# A nanobody at the pocket of FK506-binding protein

Let's begin with the surface the binder covers. FK506-binding protein presents a hollow lined with aromatic and aliphatic side chains, drawn from its strands, a short helix and the surrounding loops. The rim is more polar, with charged side chains, exposed backbone and a glycine-rich loop.

Here is the target: MSIEKPEVDFPGGEPPADLAIKDIWEGDGPVAQAGQTVSVHYVGVAFSTGEEFDASWNRGTPLQFQLGAGQVISGWDQGVQGMKVGGRRELIIPAHLAYGDRGAGGGKIAPGETLIFVCDLVAV

And here is the starting nanobody: QLQLVESGGGLVQAGGSLRLSCTASGSIYYMGWFRQGPGKEREFVAVISVQDGYTYYVDSVKGRFTISRDNAKNTLYLQMNSLKSEDTAVYYCAARLSAVMRGPYWGKGTRVTVSS

This is the structural model for those sequences.
């Protein structure tokens, strides 16, 4: 079974005040838990513009990290937990759970930006 | 996890050239070079975006330094021409794996000494 890079719907309107989580589909594999090294494919777009700032799909390799360890932005540490391998989940992450006033991505993520991710849990 | 291996530093006369290399072991979003001169804080030198090739340089090196990448070897280069004594520093490779990773990973640095 192959999965493909998702299109990220641009919702418009006001960004949510807190982390918003929506399963696009649930996987049937093992559950991602804090402490595990997980592999995640993703596409990230800025909420304000709908412009893609990063995607692991463009590199052909999922991102590996230790879940819950502060290696990634807080919205990911919170939002990836509980996914099952094979699942696809949308995360809308307000700035205080991402990069706040600093921004990131070499300027592709403006200060105060809300981020939209669609994440595929590939392995735990 | 991510390992950054720098090479190419050394002693060179003013006006000369050096090429620094940094090989990364993994998927990379941005790579760049920073430097720390004697008694100074670490300062930005140059960055390249792996995805779209965007480059940016600090003003003091524009026209003299060129950042580039060999995507097949996952290797970052810094070509340093017309070197000046003020370029003397330990040069650090830095890389981010993803826009979601909190900080860059740092190499251990390679020393460049420019004699007058």
């Amino acid at each position: 079974m192959s999965i493909e890079k998702p299109e990220v719907d641009f919702p418009g309107g006001e960004p949510p005040a807190d982390l918003a989580i929506k399963d696009i589909w649930e996987g049937d594999g093992p559950v991602a838990q804090a402490g595990q090294t997980v592999s995640v494919h993703y596409v990230g777009v800025a909420f304000s513009t709908g412009e893609e700032f990063d995607a692991s799909w463009n590199r052909g390799t999922p991102l590996q990290f230790q879940l819950g360890a502060g290696q990634v932005i807080s919205g990911w540490d919170q939002g990836v937990q509980g996914m099952k391998v094979g699942g696809r989940r949308e995360l809308i992450i307000p700035a205080h759970l991402a990069y706040g006033d600093r921004g990131a991505g070499g300027g592709k993520i403006a200060p105060g930006e809300t981020l939209i991710f669609v994440c595929d849990l590939v392995a735990v | 996890q991510l390992q950054l291996v720098e090479s190419g530093g050394g002693l060179v006369q003013a006006g000369g050239s050096l090429r620094l290399s940094c090989t990364a072991s993994g998927s990379i979003y941005y790579m760049g070079w920073f430097r720390q001169g004697p008694g100074k804080e670490r300062e930005f030198v140059a960055v390249i975006s792996v995805q779209d090739g965007y480059t940016y340089y600090v003003d003091s090196v524009k026209g003299r330094f060129t950042i580039s990448r060999d995507n097949a070897k996952n290797t970052l280069y810094l070509q340093m021409n017309s070197l000046k004594s003020e370029d003397t520093a330990v040069y650090y490779c830095a890389a981010r794996l993803s826009a979601v990773m909190r900080g860059p990973y740092w190499g251990k640095g390679t020393r460049v000494t420019v004699s007058s």

The structures we discuss are models, so every effect on binding that we read from them is a prediction and has not been measured. Residues are numbered sequentially along each chain, without an antibody numbering scheme.

The binder's CDR3 loop lies across the hollow, with V100 against the target's I73, W76 and F117, while its other loops meet the rim. Each step makes one or more mutations in the working design, meaning the best design so far.

## CDR3 and the loop around target Q71

Our first step is R102L. The binder's arginine rests against target Q71 and V72, pairs its backbone with that of Q71, and hydrogen-bonds to S74 and the backbone of V72. The predicted effect is neutral, and we keep the starting design. Leucine retains the backbone pairing and the packing, and adds target I73. That nonpolar contact may offset the lost side-chain hydrogen bonds.

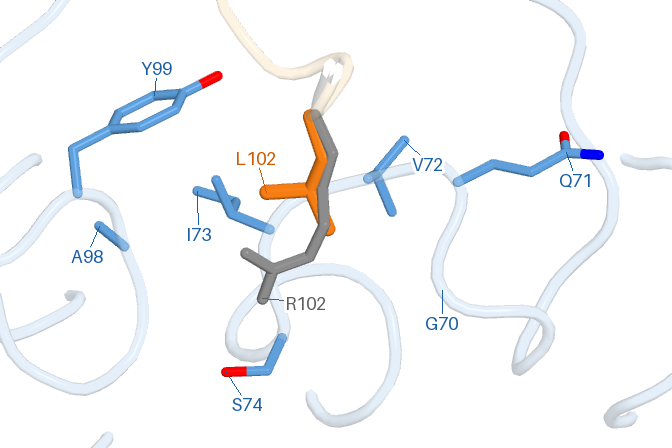
R102L beside target Q71, V72, I73 and S74, with the old side chain in gray, the new one in orange and target residues in blue. The close-ups each come from a single predicted structure, whose polar contacts are dashed; the text counts only contacts that most of the models share.

Now take the same arginine, with its bonds to target Q71, V72 and S74, and make R102P. This time the predicted effect is negative, so arginine stays. The model cannot place this binder reliably, which leaves us no contacts to read. Proline lacks an amide hydrogen and restricts the backbone, so it plausibly disturbs the pairing with Q71.

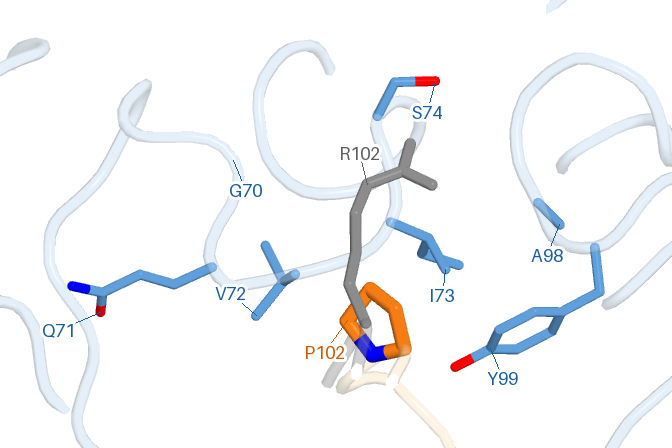
R102P beside the target stretch from G70 to S74.

Next comes I28V+Q51D+R102L. The binder's I28 only grazes target R59, its Q51 only grazes target N58, and R102 sits as before. Together they have a positive predicted effect, and all three enter the working design. V28 remains peripheral, and L102 again reaches target I73. D51 forms a salt bridge with target R59, although it lies near the like-charged target D54. Binder Y29 also gains contact with R59, and binder V100 with target V72. Since R102L alone is neutral, the benefit probably involves the other mutations, but we cannot assign it to either.

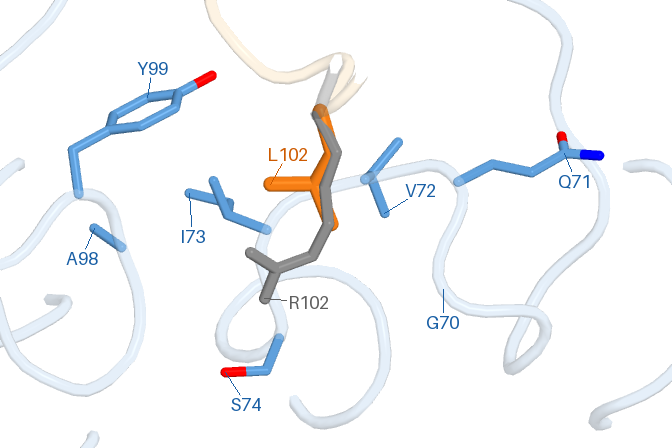
R102L, one mutation of the three, with target Q71, V72, I73 and Y99.

## The rim and the glycine-rich loop

In CDR1, the step is Y30D. The binder's tyrosine lies against target G105 and hydrogen-bonds to its backbone. The predicted effect is strongly positive, and D30 is carried forward. Yet aspartate hardly reaches G105. Binder L102 gains contact with target Y99, while binder Y29 and D51 lose their contacts with target R59, and binder M101 leaves target Q71. Perhaps removing a bulky ring lets the binder settle differently, but the contacts do not explain so large a gain.

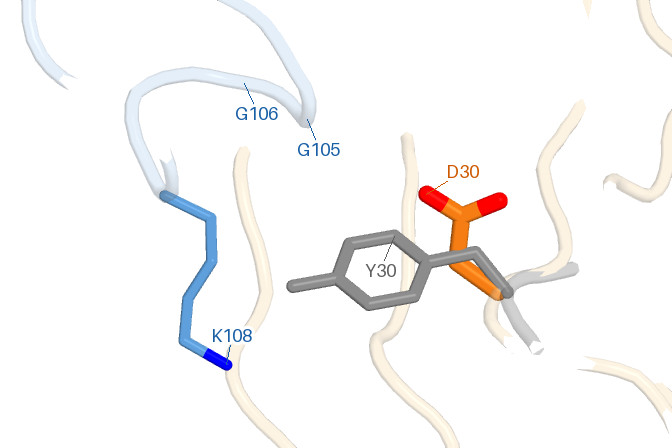
Y30D near target G105, G106 and K108.

Consider Y54K+M101A+L102K. Binder Y54, in CDR2, leans on target G106 and K108 and hydrogen-bonds to the G106 backbone. M101 touches target L63 and bonds through its backbone to target Y99, while L102 lies against target Q71, V72, I73 and Y99. We get a strongly negative predicted effect and keep none of them. K54 finds no stable partner, A101 makes only glancing contact, and K102 loses Y99 while holding its backbone pairing. Binder S49 picks up a hydrogen bond to K108. Lost packing is a likely cause, though each mutation's share is unknown.

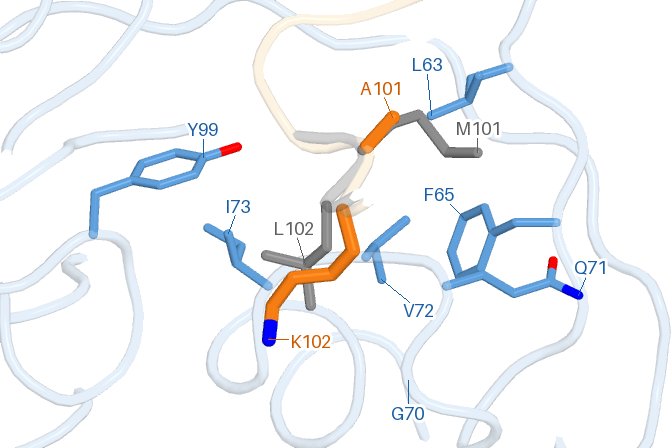
M101A+L102K among target L63, Q71, V72, I73 and Y99.

D51Q restores the starting residue at a position where the binder's aspartate now sits close to target D54. The predicted effect is essentially nil, so D51 remains. Glutamine removes the like-charge pairing and hydrogen-bonds to target E52 and N58. Such rim interactions compete with water, which may be why either residue serves in this background.

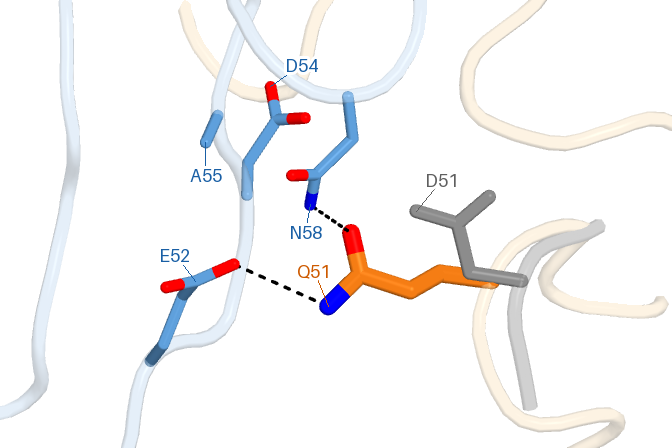
D51Q with target E52, D54 and N58.

## The pocket and its walls

At the start of the CDR3 stretch that crosses the pocket, we make L97P. The binder's leucine hydrogen-bonds through its backbone to target R59. The result is a neutral predicted effect, and we retain leucine. Proline preserves that bond and adds contact with target L63. Unlike position 102, this position seems to have a backbone arrangement that accommodates the ring.

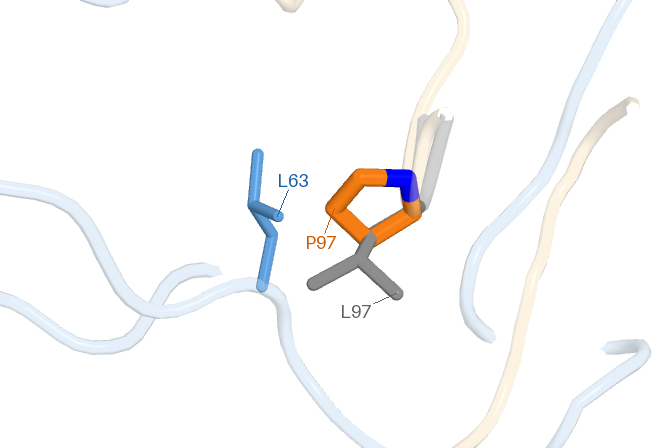
L97P next to target L63.

With Y54L, we change only the binder tyrosine that lies against target G106 and K108 and bonds to the G106 backbone. Its predicted effect is strongly negative, and tyrosine stays. Leucine makes no lasting contact with the target, and binder Y56 also loses G106. A flat ring can lie closely over a glycine backbone while its hydroxyl makes a hydrogen bond, and a branched aliphatic side chain apparently cannot substitute.

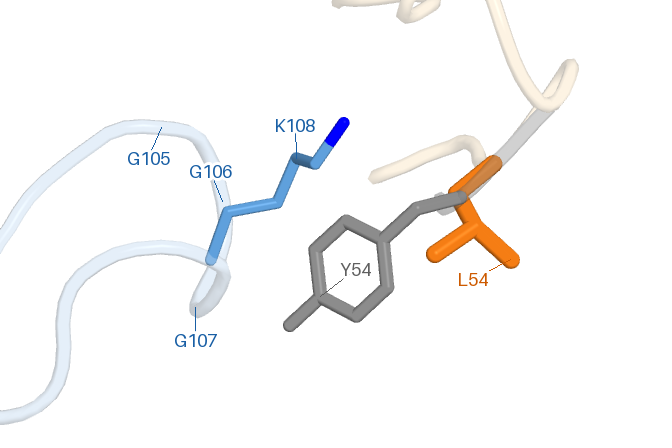
Y54L beside the target loop from G105 to K108.

A99L acts within the pocket, where the binder's alanine nestles against target F53 and D54 and its backbone hydrogen-bonds to target D54 and Y99. The predicted effect is large and negative, so we keep alanine. Leucine preserves those bonds but trades its packing partners for target G105. Binder Y54 loses target K108, binder Y56 loses target G106, and a backbone bond to target Y99 shifts from binder M101 to V100. The extra bulk seems to displace its neighbors.

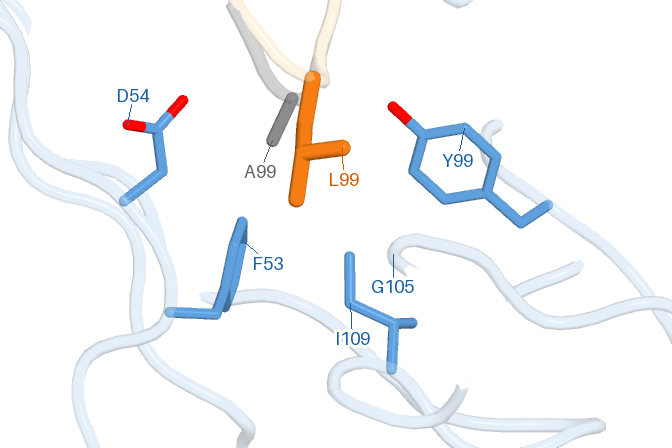
A99L among target F53, D54, Y99 and G105.

Two residues along is M101Q. The binder's methionine touches target L63, and its backbone bonds to target Y99. Here the predicted effect is positive, and Q101 joins the working design. Glutamine keeps the backbone bond and gives up L63, so no new contact at this position explains the gain. A polar side chain may simply be more comfortable at a partly exposed edge of the pocket.

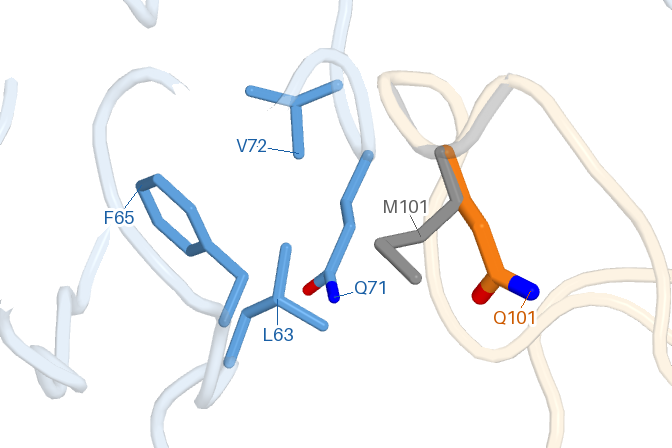
M101Q near target L63, F65, Q71 and V72.

## Around target K108 and F53

S49Q changes a binder serine that only just reaches target K108. The predicted effect comes out negative, and serine is retained. Glutamine does lie against K108, but binder D51 loses the hydrogen bond to target N58 that it makes in the current working design. The longer side chain may nudge CDR2 out of position, costing more than the added contact returns.

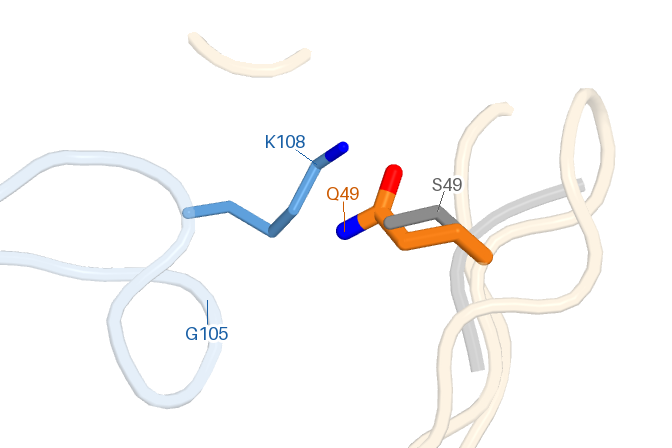
S49Q with target G105 and K108.

A99F returns us to the binder alanine tucked against target F53 and D54, with its backbone bonded to target D54 and Y99. This mutation has a strongly negative predicted effect and is set aside. Phenylalanine keeps those contacts and extends to target A104, I109 and L115, also pressing against Y99, while binder S27 meets target R59. The contacts alone would suggest a gain. Taken with leucine, however, the result suggests that a large side chain fits here only at the price of crowding or strain.

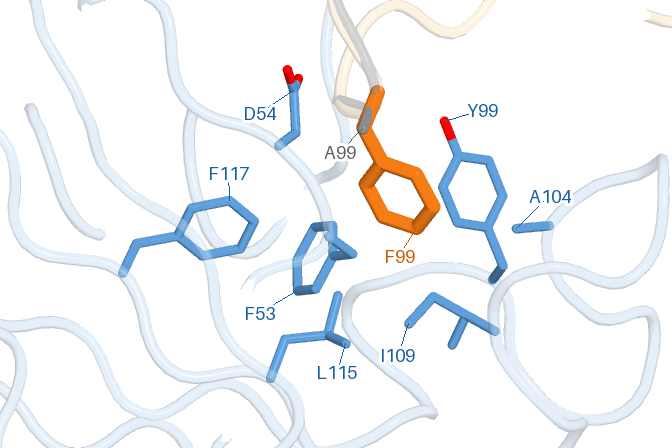
A99F surrounded by target F53, D54, Y99, A104, I109 and L115.

Y29F removes the hydroxyl from a binder tyrosine that rests on target D54 and hydrogen-bonds to the backbone of target F53. The predicted effect is negative by a wide margin, so Y29 stays. Phenylalanine still meets D54 and adds target R59, but the bond to F53 is gone. Binder D51 also loses target N58, and binder Y54 no longer lies against target G106. The hydroxyl probably helps position the binder along this rim.

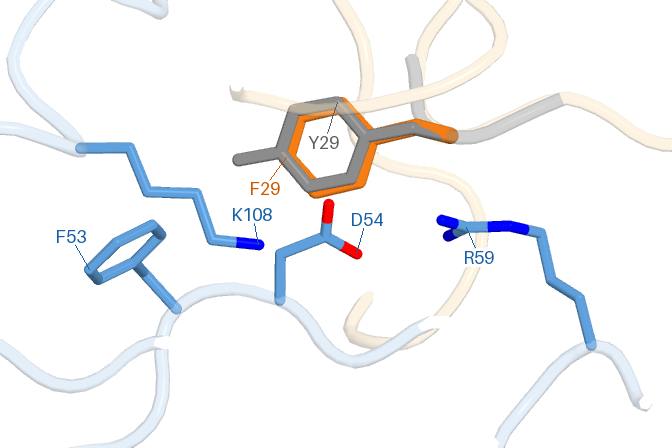
Y29F beside target F53, D54 and R59.

Now Y54A, at the binder tyrosine that covers target G106 and K108. We see a negative predicted effect and leave the working design unchanged. Alanine has no persistent target contact, and binder D51 loses target N58. However, binder Y56 now meets target G107 and K108, and binder S49 hydrogen-bonds to K108. Neighbors may partly fill the vacated space, which could explain why alanine costs less than leucine.

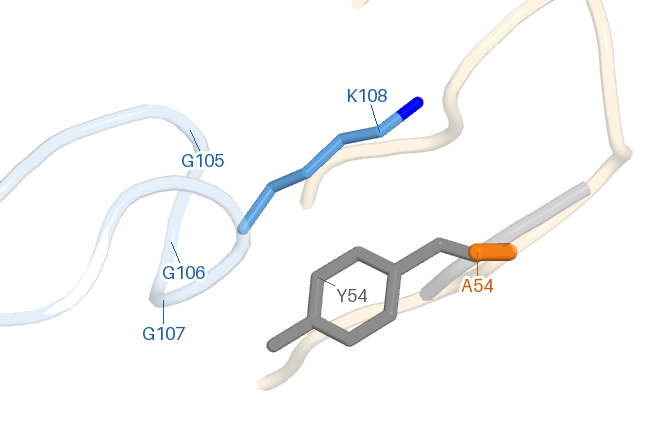
Y54A facing target G105, G106, G107 and K108.

## From the rim to the pocket floor

G103Q adds a side chain where the binder's glycine merely brushes target Q71. The predicted effect is neutral, and glycine remains. Glutamine is just as loosely associated with Q71, suggesting that this position lies largely outside the interface.

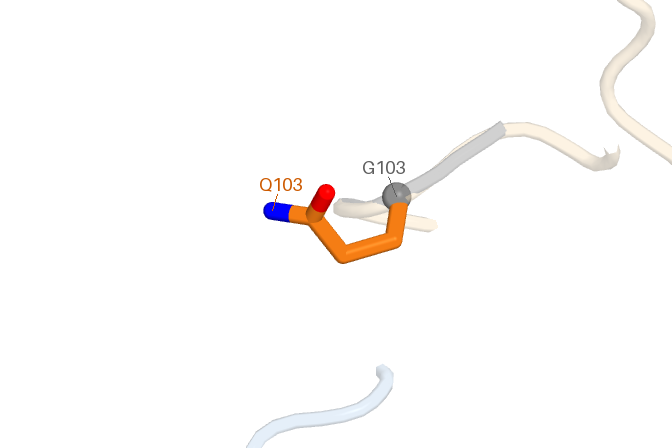
G103Q, with no target residue near enough to be drawn.

Consider D52W+S98M+G103T. Binder D52 forms a salt bridge with target K108, S98 hydrogen-bonds to target Y42 and touches target L63, and G103 skims target Q71. The combined predicted effect is strongly negative, and none is carried forward. No dependable arrangement of the complex emerges, so the new contacts are unknown. Tryptophan cannot make the salt bridge, and methionine replaces a small hydroxyl-bearing side chain with a long nonpolar one. Either could matter, but the step isolates neither, and it does not clear threonine.

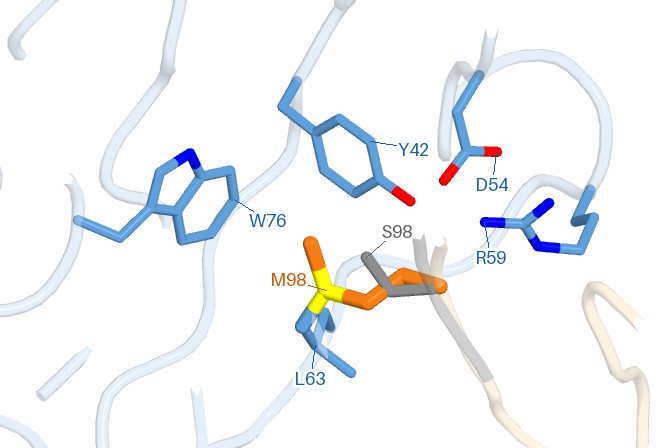
S98M, one mutation of the three, with target Y42, D54, R59, L63 and W76.

A99S adds a hydroxyl to the binder alanine that sits against target F53 and D54. The predicted effect is about even, so alanine stays. Serine preserves the packing and the backbone bonds to target D54 and Y99, and adds a side-chain hydrogen bond to D54. It appears small enough to fit, with the new bond perhaps just repaying the cost of taking a hydroxyl out of water.

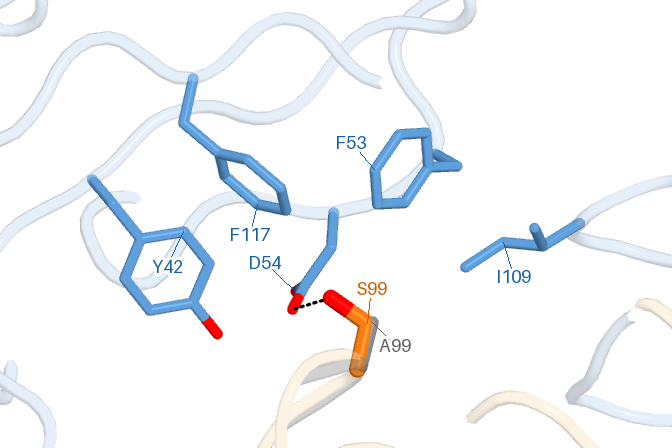
A99S among target Y42, F53, D54, I109 and F117.

## The interface as a whole

The best design overall carries I28V+Y30D+Q51D+M101Q+R102L. Relative to the start, the predicted effect is strongly positive, and the interface is modeled with confidence.

Its sequence is: QLQLVESGGGLVQAGGSLRLSCTASGSVYDMGWFRQGPGKEREFVAVISVDDGYTYYVDSVKGRFTISRDNAKNTLYLQMNSLKSEDTAVYYCAARLSAVQLGPYWGKGTRVTVSS

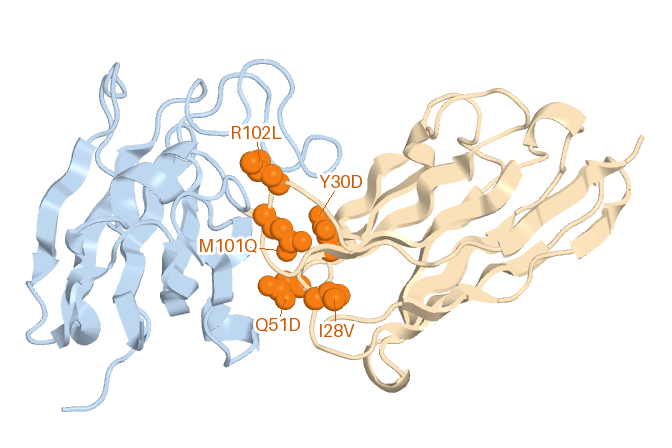
The whole final complex, with the target in pale blue, the binder in pale orange and the side chains that differ from the start as orange spheres.

So what does this target want? In the pocket, the predictions favor a closely fitted CDR3 that does much of its hydrogen bonding through the backbone. Binder position 99 should be small, either alanine or serine. Glutamine is favored over methionine at 101, and position 102 accepts leucine or arginine, both of which pair with the backbone of target Q71. Binder V100 supplies the nonpolar contact with target V72, I73, W76 and F117, although no step tests it.

On the rim, the predictions favor tyrosine at binder positions 29 and 54, each combining ring contact with a hydrogen bond to the target backbone. They prefer aspartate to tyrosine at 30, and serine to glutamine at 49. Binder D52 opposite target K108 and binder S98 opposite target Y42 look worth preserving, though they are changed only in combination. Binder positions 51, 97 and 103 tolerate the single substitutions tried.

The predictions argue against bulk at binder position 99, proline at 102 and the loss of either tyrosine at 29 or 54. They favor a compact loop in the pocket and well-placed hydrogen bonds on the rim over contact gained merely by enlarging a side chain.